Minibinder design against a Flavobacteriales arsenate reductase

Target, arsenate reductase from Flavobacteriales (possibly one domain of it): MHYNQNELVLLYNSERAKDRKTLAYALTVTSKINRQDLNAVRLSDTMLVMMLDRLGMDCKSLLNKADPYYQTYIRGKEMEPGDWYSVVKHRPSLLRAPVALYRGKAIVCETPTDVYKIAGNPVVI

Starting binder: MSEKEEFREQLEEAFEAFLEVIGDLIIDDKYEEAKKFAGLALDAMEEMAEYDPDGDEEMEELAERFEKLLERLAERLEEKLEEEED

In silico complex, binder last:
Amino acid sequence: MHYNQNELVLLYNSERAKDRKTLAYALTVTSKINRQDLNAVRLSDTMLVMMLDRLGMDCKSLLNKADPYYQTYIRGKEMEPGDWYSVVKHRPSLLRAPVALYRGKAIVCETPTDVYKIAGNPVVI
Amino acid sequence: MSEKEEFREQLEEAFEAFLEVIGDLIIDDKYEEAKKFAGLALDAMEEMAEYDPDGDEEMEELAERFEKLLERLAERLEEKLEEEED
Repeated sequence: MHYNQNELVLLYNSERAKDRKTLAYALTVTSKINRQDLNAVRLSDTMLVMMLDRLGMDCKSLLNKADPYYQTYIRGKEMEPGDWYSVVKHRPSLLRAPVALYRGKAIVCETPTDVYKIAGNPVVI
Repeated sequence: MSEKEEFREQLEEAFEAFLEVIGDLIIDDKYEEAKKFAGLALDAMEEMAEYDPDGDEEMEELAERFEKLLERLAERLEEKLEEEED
């Protein structure tokens, strides 16, 4: 079982302080956290398609443009959707992070407190 | 920068640092340590709030929000620990 709507799934980069802080904020929303480190995770096409649909984004726009790999090998390219999925599955750390999925919704957390937006009843900070 | 603005920044910086430590402990599966740290962080935040230079209502509300979040973190971490025991 790789996705449960009663859990808050947090795709995060464990090497980034912002993402680790977001994990702590997410715990204030629910104790049922499914944390997925982008440096170790294996993503399926099914998971990627679902995430992109919930985010309302295409795959290229979910890539971290500041990543050196993006700048060297991705910038300026156009690919079919399946090719983008292969890129992401090979290098999940290329994704913009954190991404939260909860109760059928998904968001990209630009700041750690953005995770509250997925709860529907934000905790004010 | 005013004294009030400097106090706000100190509260915000401390809170963010506490959350980073808690997040670090969680990714290492150190939930008991994370819970203990959240309690210590709460105590520290309460003590810092006593240095409010003007007793400003806005600053009191900010400190109370951070304290409530740290309390909630400690509760959620306790819930996590209880799940692992059965």

All structures and binding outcomes described here were predicted by computation rather than measured.

Candidate 1. What was modeled here was p.Asp29Asn/p.Lys68Ile, and it appeared to impair binding relative to the starting design, the initial running best. In a binder loop, Asp29's salt bridge to target Arg35 became a neutral hydrogen bond, a plausible cost. Position 68, in helix 3, made no lasting target contact with either side chain.

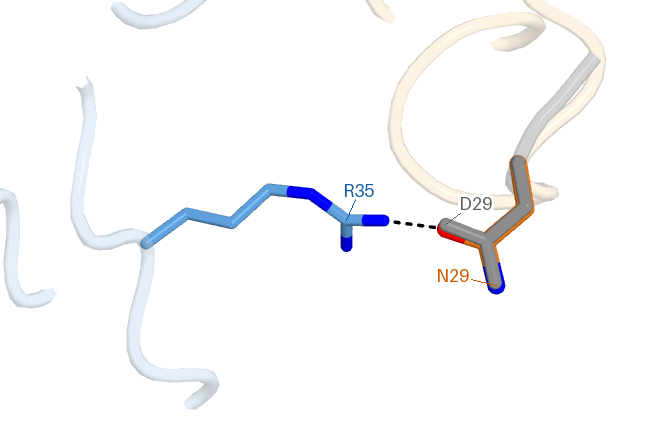
Binder p.Asp29Asn beside target Arg35, with the old side chain gray, the new one orange and target residues blue. These views use one predicted model apiece and draw its polar contacts as dashes; the text follows the consensus of the predictions, so the two can differ.

Candidate 2. p.Glu20Val/p.Asp29Asn seemed to diminish predicted affinity. Glu20, in binder helix 1, had lain against target Ala17 and Lys21 and paired with Arg20; valine kept only the Lys21 contact. Asn29 again merely hydrogen-bonded to target Arg35, so both mutations removed charge facing an arginine.

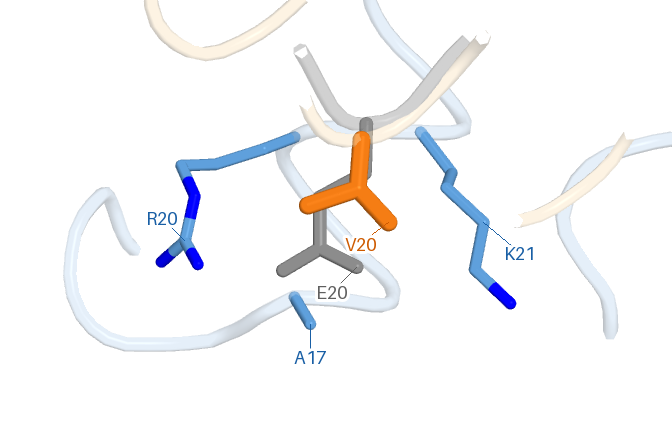
Binder p.Glu20Val with target Ala17, Arg20 and Lys21.

Candidate 3. Variant p.Tyr31Gln/p.Arg76Ile behaved in the model as a severely compromised binder and could not be placed reliably. Tyr31, in binder helix 2, had only grazed target Arg35. Arg76, in helix 3, had hydrogen-bonded to the backbone of target Leu27, Thr28 and Val29, which an isoleucine side chain cannot do.

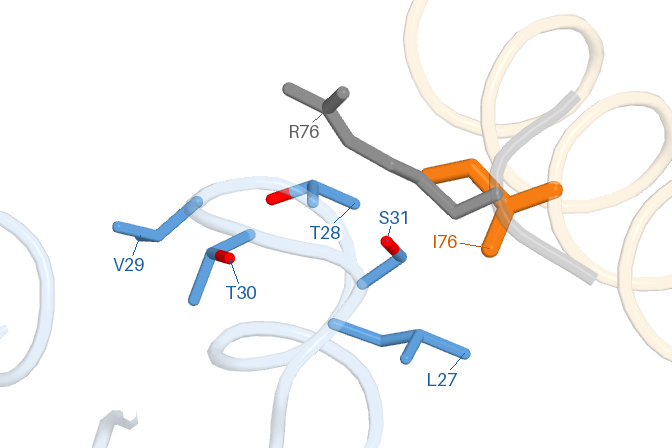
Binder p.Arg76Ile with target Leu27 through Ser31.

Candidate 4. p.Glu16Asp/p.Ile26Leu appeared to leave modeled binding about unchanged and was not kept. In binder helix 1, the shorter Asp16 preserved the salt bridge to target Lys21 and hydrogen bond to Tyr25. Leu26 retained the contact with target Leu23 and backbone bond to Arg35 while reaching Ala24 and Leu27, a gain perhaps offset by binder Glu20 losing its salt bridge.

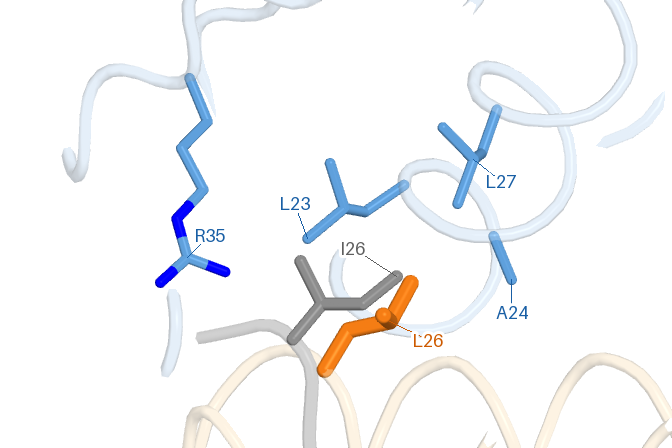
Binder p.Ile26Leu with target Leu23, Ala24, Leu27 and Arg35.

Candidate 5. p.Glu16Phe/p.Glu20Asn seemed to diminish predicted affinity sharply, leaving no dependable bound arrangement. The binder's glutamates had paired with target Lys21 and Arg20, respectively, and neutralizing both probably left that basic patch poorly matched.

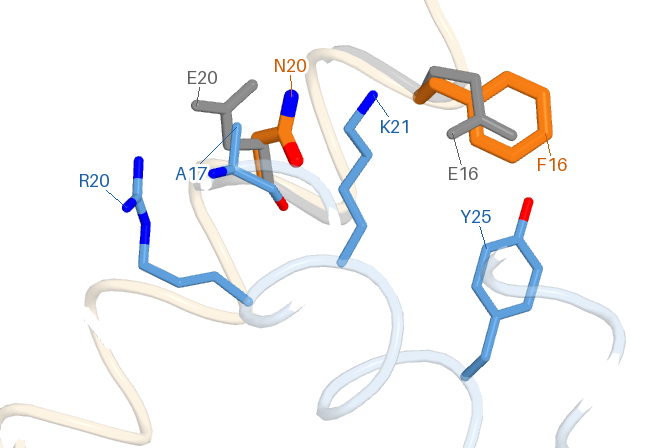
Binder p.Glu16Phe/p.Glu20Asn, overlaid on the earlier design's pose, with target Ala17, Arg20, Lys21 and Tyr25.

Candidate 6. Variant p.Glu20Lys/p.Asp29Phe behaved as a much poorer binder in the prediction. Binder Lys20 put a positive charge near target Arg20, likely turning attraction into repulsion. Phe29 rested against target Arg35 but could not replace the salt bridge.

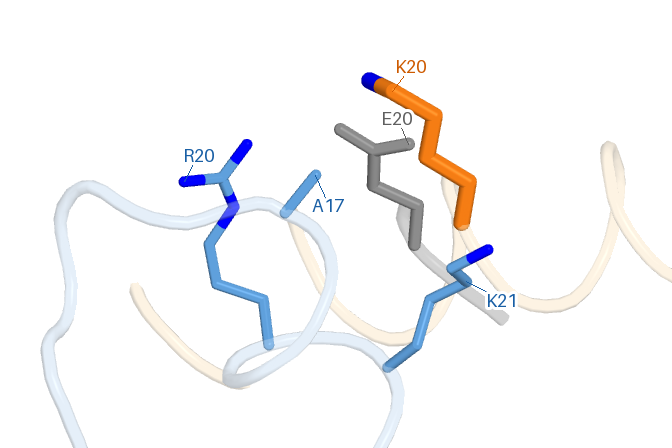
Binder p.Glu20Lys with target Ala17, Arg20 and Lys21.

Candidate 7. The mutations modeled were p.Phe66His/p.Arg76Tyr, and they appeared to impair binding severely, with no trustworthy placement. Binder Phe66, in helix 3, had covered target Ile125. A rigid tyrosine at binder position 76 may have been unable to reach the target backbone as arginine had.

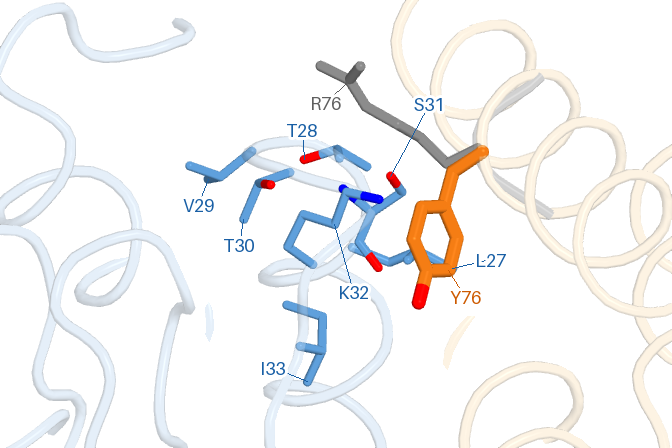
Binder p.Arg76Tyr, overlaid on the earlier design's pose, with target Leu27 through Ile33.

Candidate 8. p.Glu20Ala/p.Arg72His seemed to reduce predicted affinity greatly, and the binder's position was uncertain. Alanine could not supply Glu20's salt bridge to target Arg20, and histidine shortened a helix 3 side chain that had leaned on target Thr28. Either could have contributed.

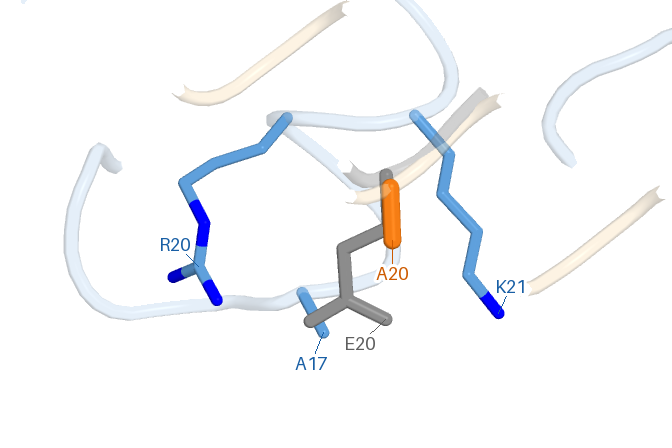
Binder p.Glu20Ala with target Ala17, Arg20 and Lys21.

Candidate 9. Variant p.Glu16Lys/p.Leu73Val was predicted to be a badly compromised binder. Lys16 gave up the bonds to target Lys21 and Tyr25 and lay against Ile125 instead, consistent with avoiding a like charge. In binder helix 3, Leu73 had touched target Leu27 and Thr28, whereas the shorter valine reached only Thr28.

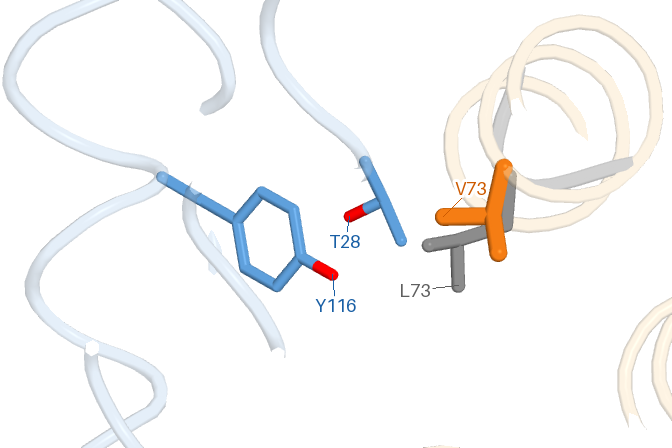
Binder p.Leu73Val, with the old binder overlaid on the new pose, beside target Thr28 and Tyr116.

Candidate 10. What was modeled here was p.Glu16Leu/p.Asp29His, and it appeared to weaken binding greatly, yielding no reliable complex. The binder lost the acids that had paired with target Lys21 and Arg35, again suggesting that charge complementarity mattered.

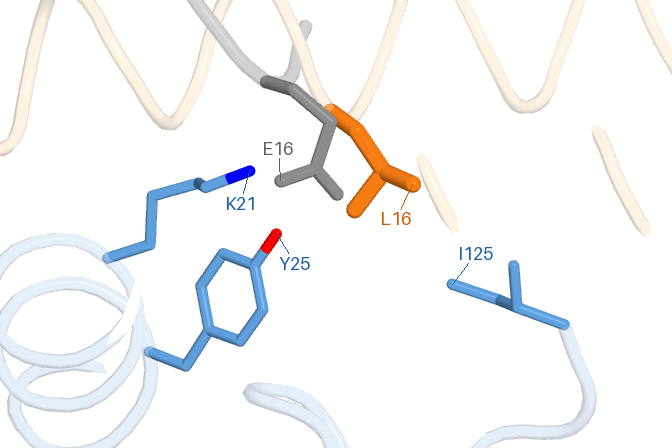
Binder p.Glu16Leu with target Lys21, Tyr25 and Ile125.

Candidate 11. p.Gly23Ala/p.Arg65Ala seemed to leave predicted affinity intact and was not adopted. In binder helix 1, Gly23 had only skimmed the target, and the added methyl group met target Arg20. In helix 3, Ala65 lost arginine's contact with target Ile125, which was either dispensable or compensated.

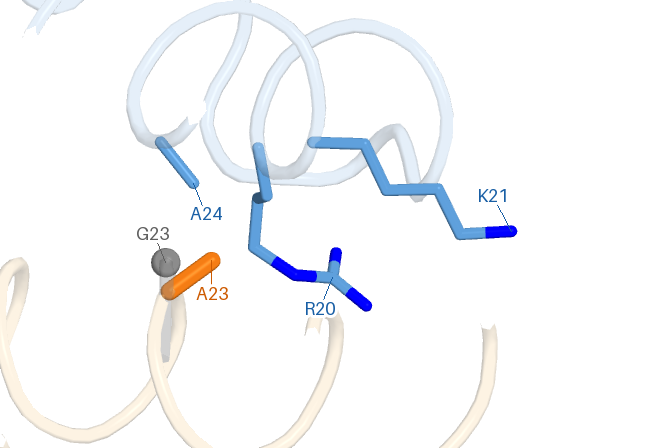
Binder p.Gly23Ala with target Arg20, Lys21 and Ala24.

Candidate 12. Variant p.Leu19Val/p.Arg76Phe behaved as a far weaker binder in the model. In helix 1, Val19 kept leucine's contact with target Tyr25 but lost Ala24. Phe76 lay against target Leu27, Thr28 and Ser31 without bonding to their backbone, suggesting that nonpolar contact was a poor substitute there.

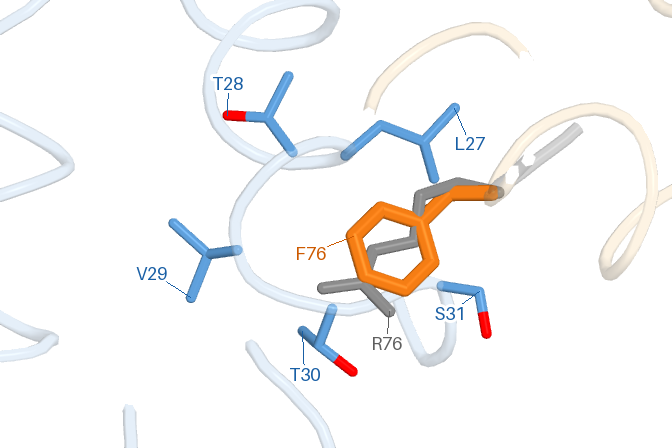
Binder p.Arg76Phe with target Leu27 through Ser31.

Candidate 13. p.Phe66Ile/p.Arg76His appeared to leave modeled binding largely unaffected and was not retained. Ile66 lost target Ile125, which binder Glu12 and Phe15 now touched instead. His76 kept the hydrogen bond to the backbone of target Leu27 and contacts with Thr30 and Ser31, so a smaller polar side chain seemed sufficient.

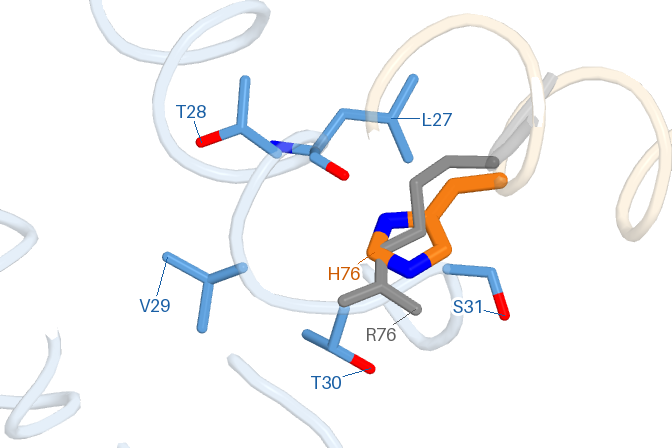
Binder p.Arg76His with target Leu27 through Ser31.

Candidate 14. p.Phe15Gly/p.Glu16Ala seemed to lower predicted affinity steeply. Gly15 removed the binder ring that had rested on target Tyr25, and glycine may also have loosened helix 1. Ala16 scarcely reached target Lys21 and lost both the salt bridge and the hydrogen bond to Tyr25.

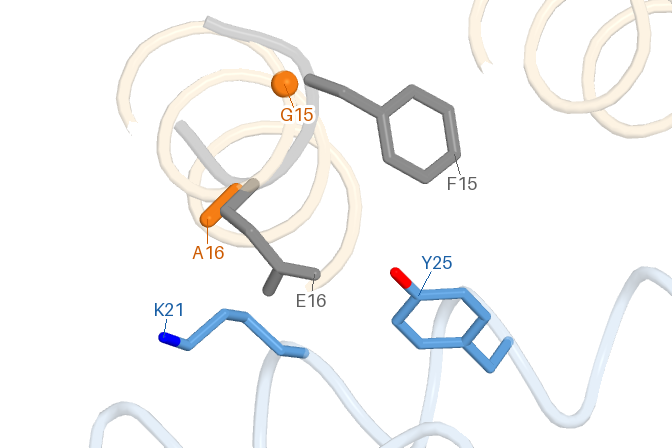
Binder p.Phe15Gly/p.Glu16Ala with target Lys21 and Tyr25.

Candidate 15. Variant p.Leu19Ile/p.Arg76Asn behaved as an improved binder in the prediction and became the running best. Ile19 added target Lys21 to the Ala24 and Tyr25 contacts. Asn76 touched less of the target than arginine but kept the Leu27 backbone bond and Ser31 contact. Binder Tyr31 gained a hydrogen bond to target Arg35, while Glu20 lost its salt bridge. The improvement could not be assigned to either mutation alone.

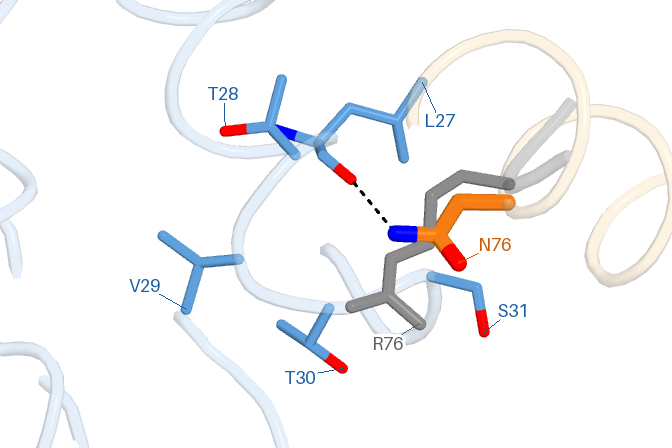
Binder p.Arg76Asn with target Leu27 through Ser31.

Candidate 16. What was modeled on this new background was p.Glu16Asp/p.Leu69Val, and it appeared to enhance binding, becoming the running best. Asp16 kept the salt bridge to target Lys21 and nestled against it, but lost the Tyr25 hydrogen bond. In helix 3, Val69 exchanged target Thr28 and Val123 for Tyr25 while keeping Ile125. Binder Ile19 lost target Ala24, Leu73 reached it, and Glu20 paired with Arg20 again. The shorter side chains may together have let the helices settle more favorably.

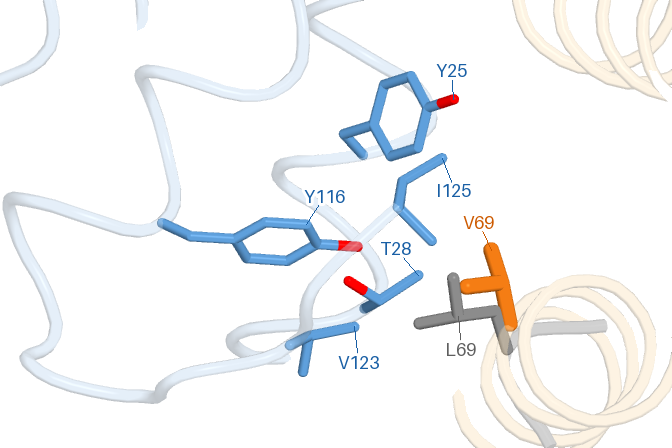
Binder p.Leu69Val with target Tyr25, Thr28, Tyr116, Val123 and Ile125.

Candidate 17. p.Lys80Leu/p.Glu84Gln seemed to leave predicted affinity about the same and was not carried forward. Near the end of binder helix 3, Lys80 had brushed target Ser31 and Ile33, and leucine brushed Leu27 and Ser31. Position 84 engaged the target in neither form, so both sites looked peripheral.

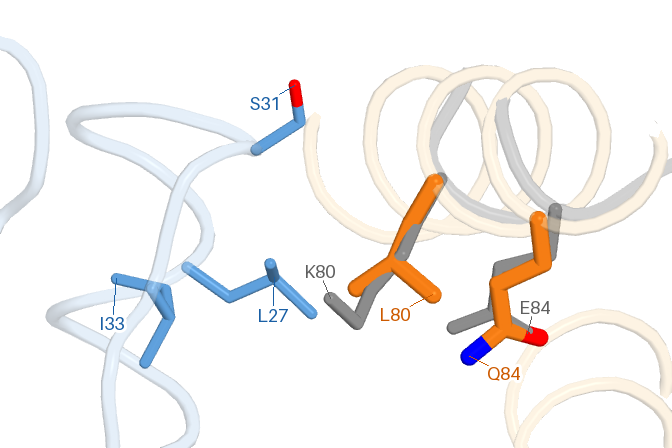
Binder p.Lys80Leu/p.Glu84Gln with target Leu27, Ser31 and Ile33.

The best design overall was candidate 16, carrying p.Glu16Asp/p.Leu19Ile/p.Leu69Val/p.Arg76Asn. It was predicted to bind far better than the start, through a confidently modeled interface.

Final binder: MSEKEEFREQLEEAFDAFIEVIGDLIIDDKYEEAKKFAGLALDAMEEMAEYDPDGDEEMEELAERFEKVLERLAENLEEKLEEEED

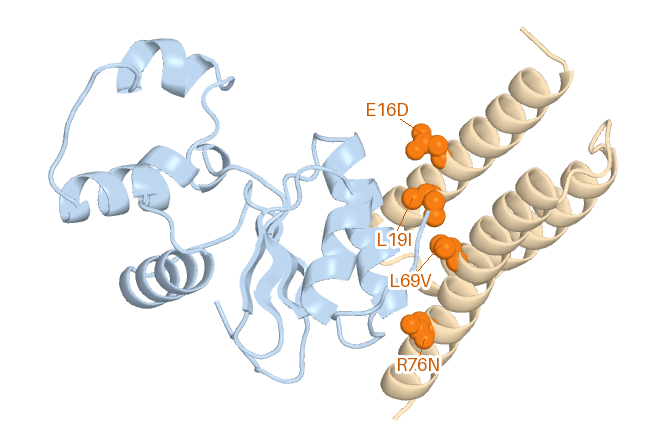
The whole final complex, with the target pale blue, the binder pale orange and side chains that differ from the start as orange spheres.

Mutations always came in pairs, so preferences at single positions remained inferences. The predictions favored binder acids facing the target's basic residues: Asp or Glu at 16 for Lys21, Glu20 and Asp24 for Arg20, and Asp29 for Arg35. They also favored nonpolar cover for the target helix from Leu23 to Thr28, supplied by binder Phe15, Ile19, Ile26, Val69, Leu73 and Leu77. At binder position 76, they favored a polar side chain able to bond to the backbone of target Leu27, with Asn in the best design and Arg or His also accommodated.

The predictions argued against neutralizing or reversing the charge at binder positions 16, 20 or 29, and against Ile, Phe or Tyr at 76. Candidates with Gly15, Val19 or Val73 also fared poorly, although each carried another suspect mutation.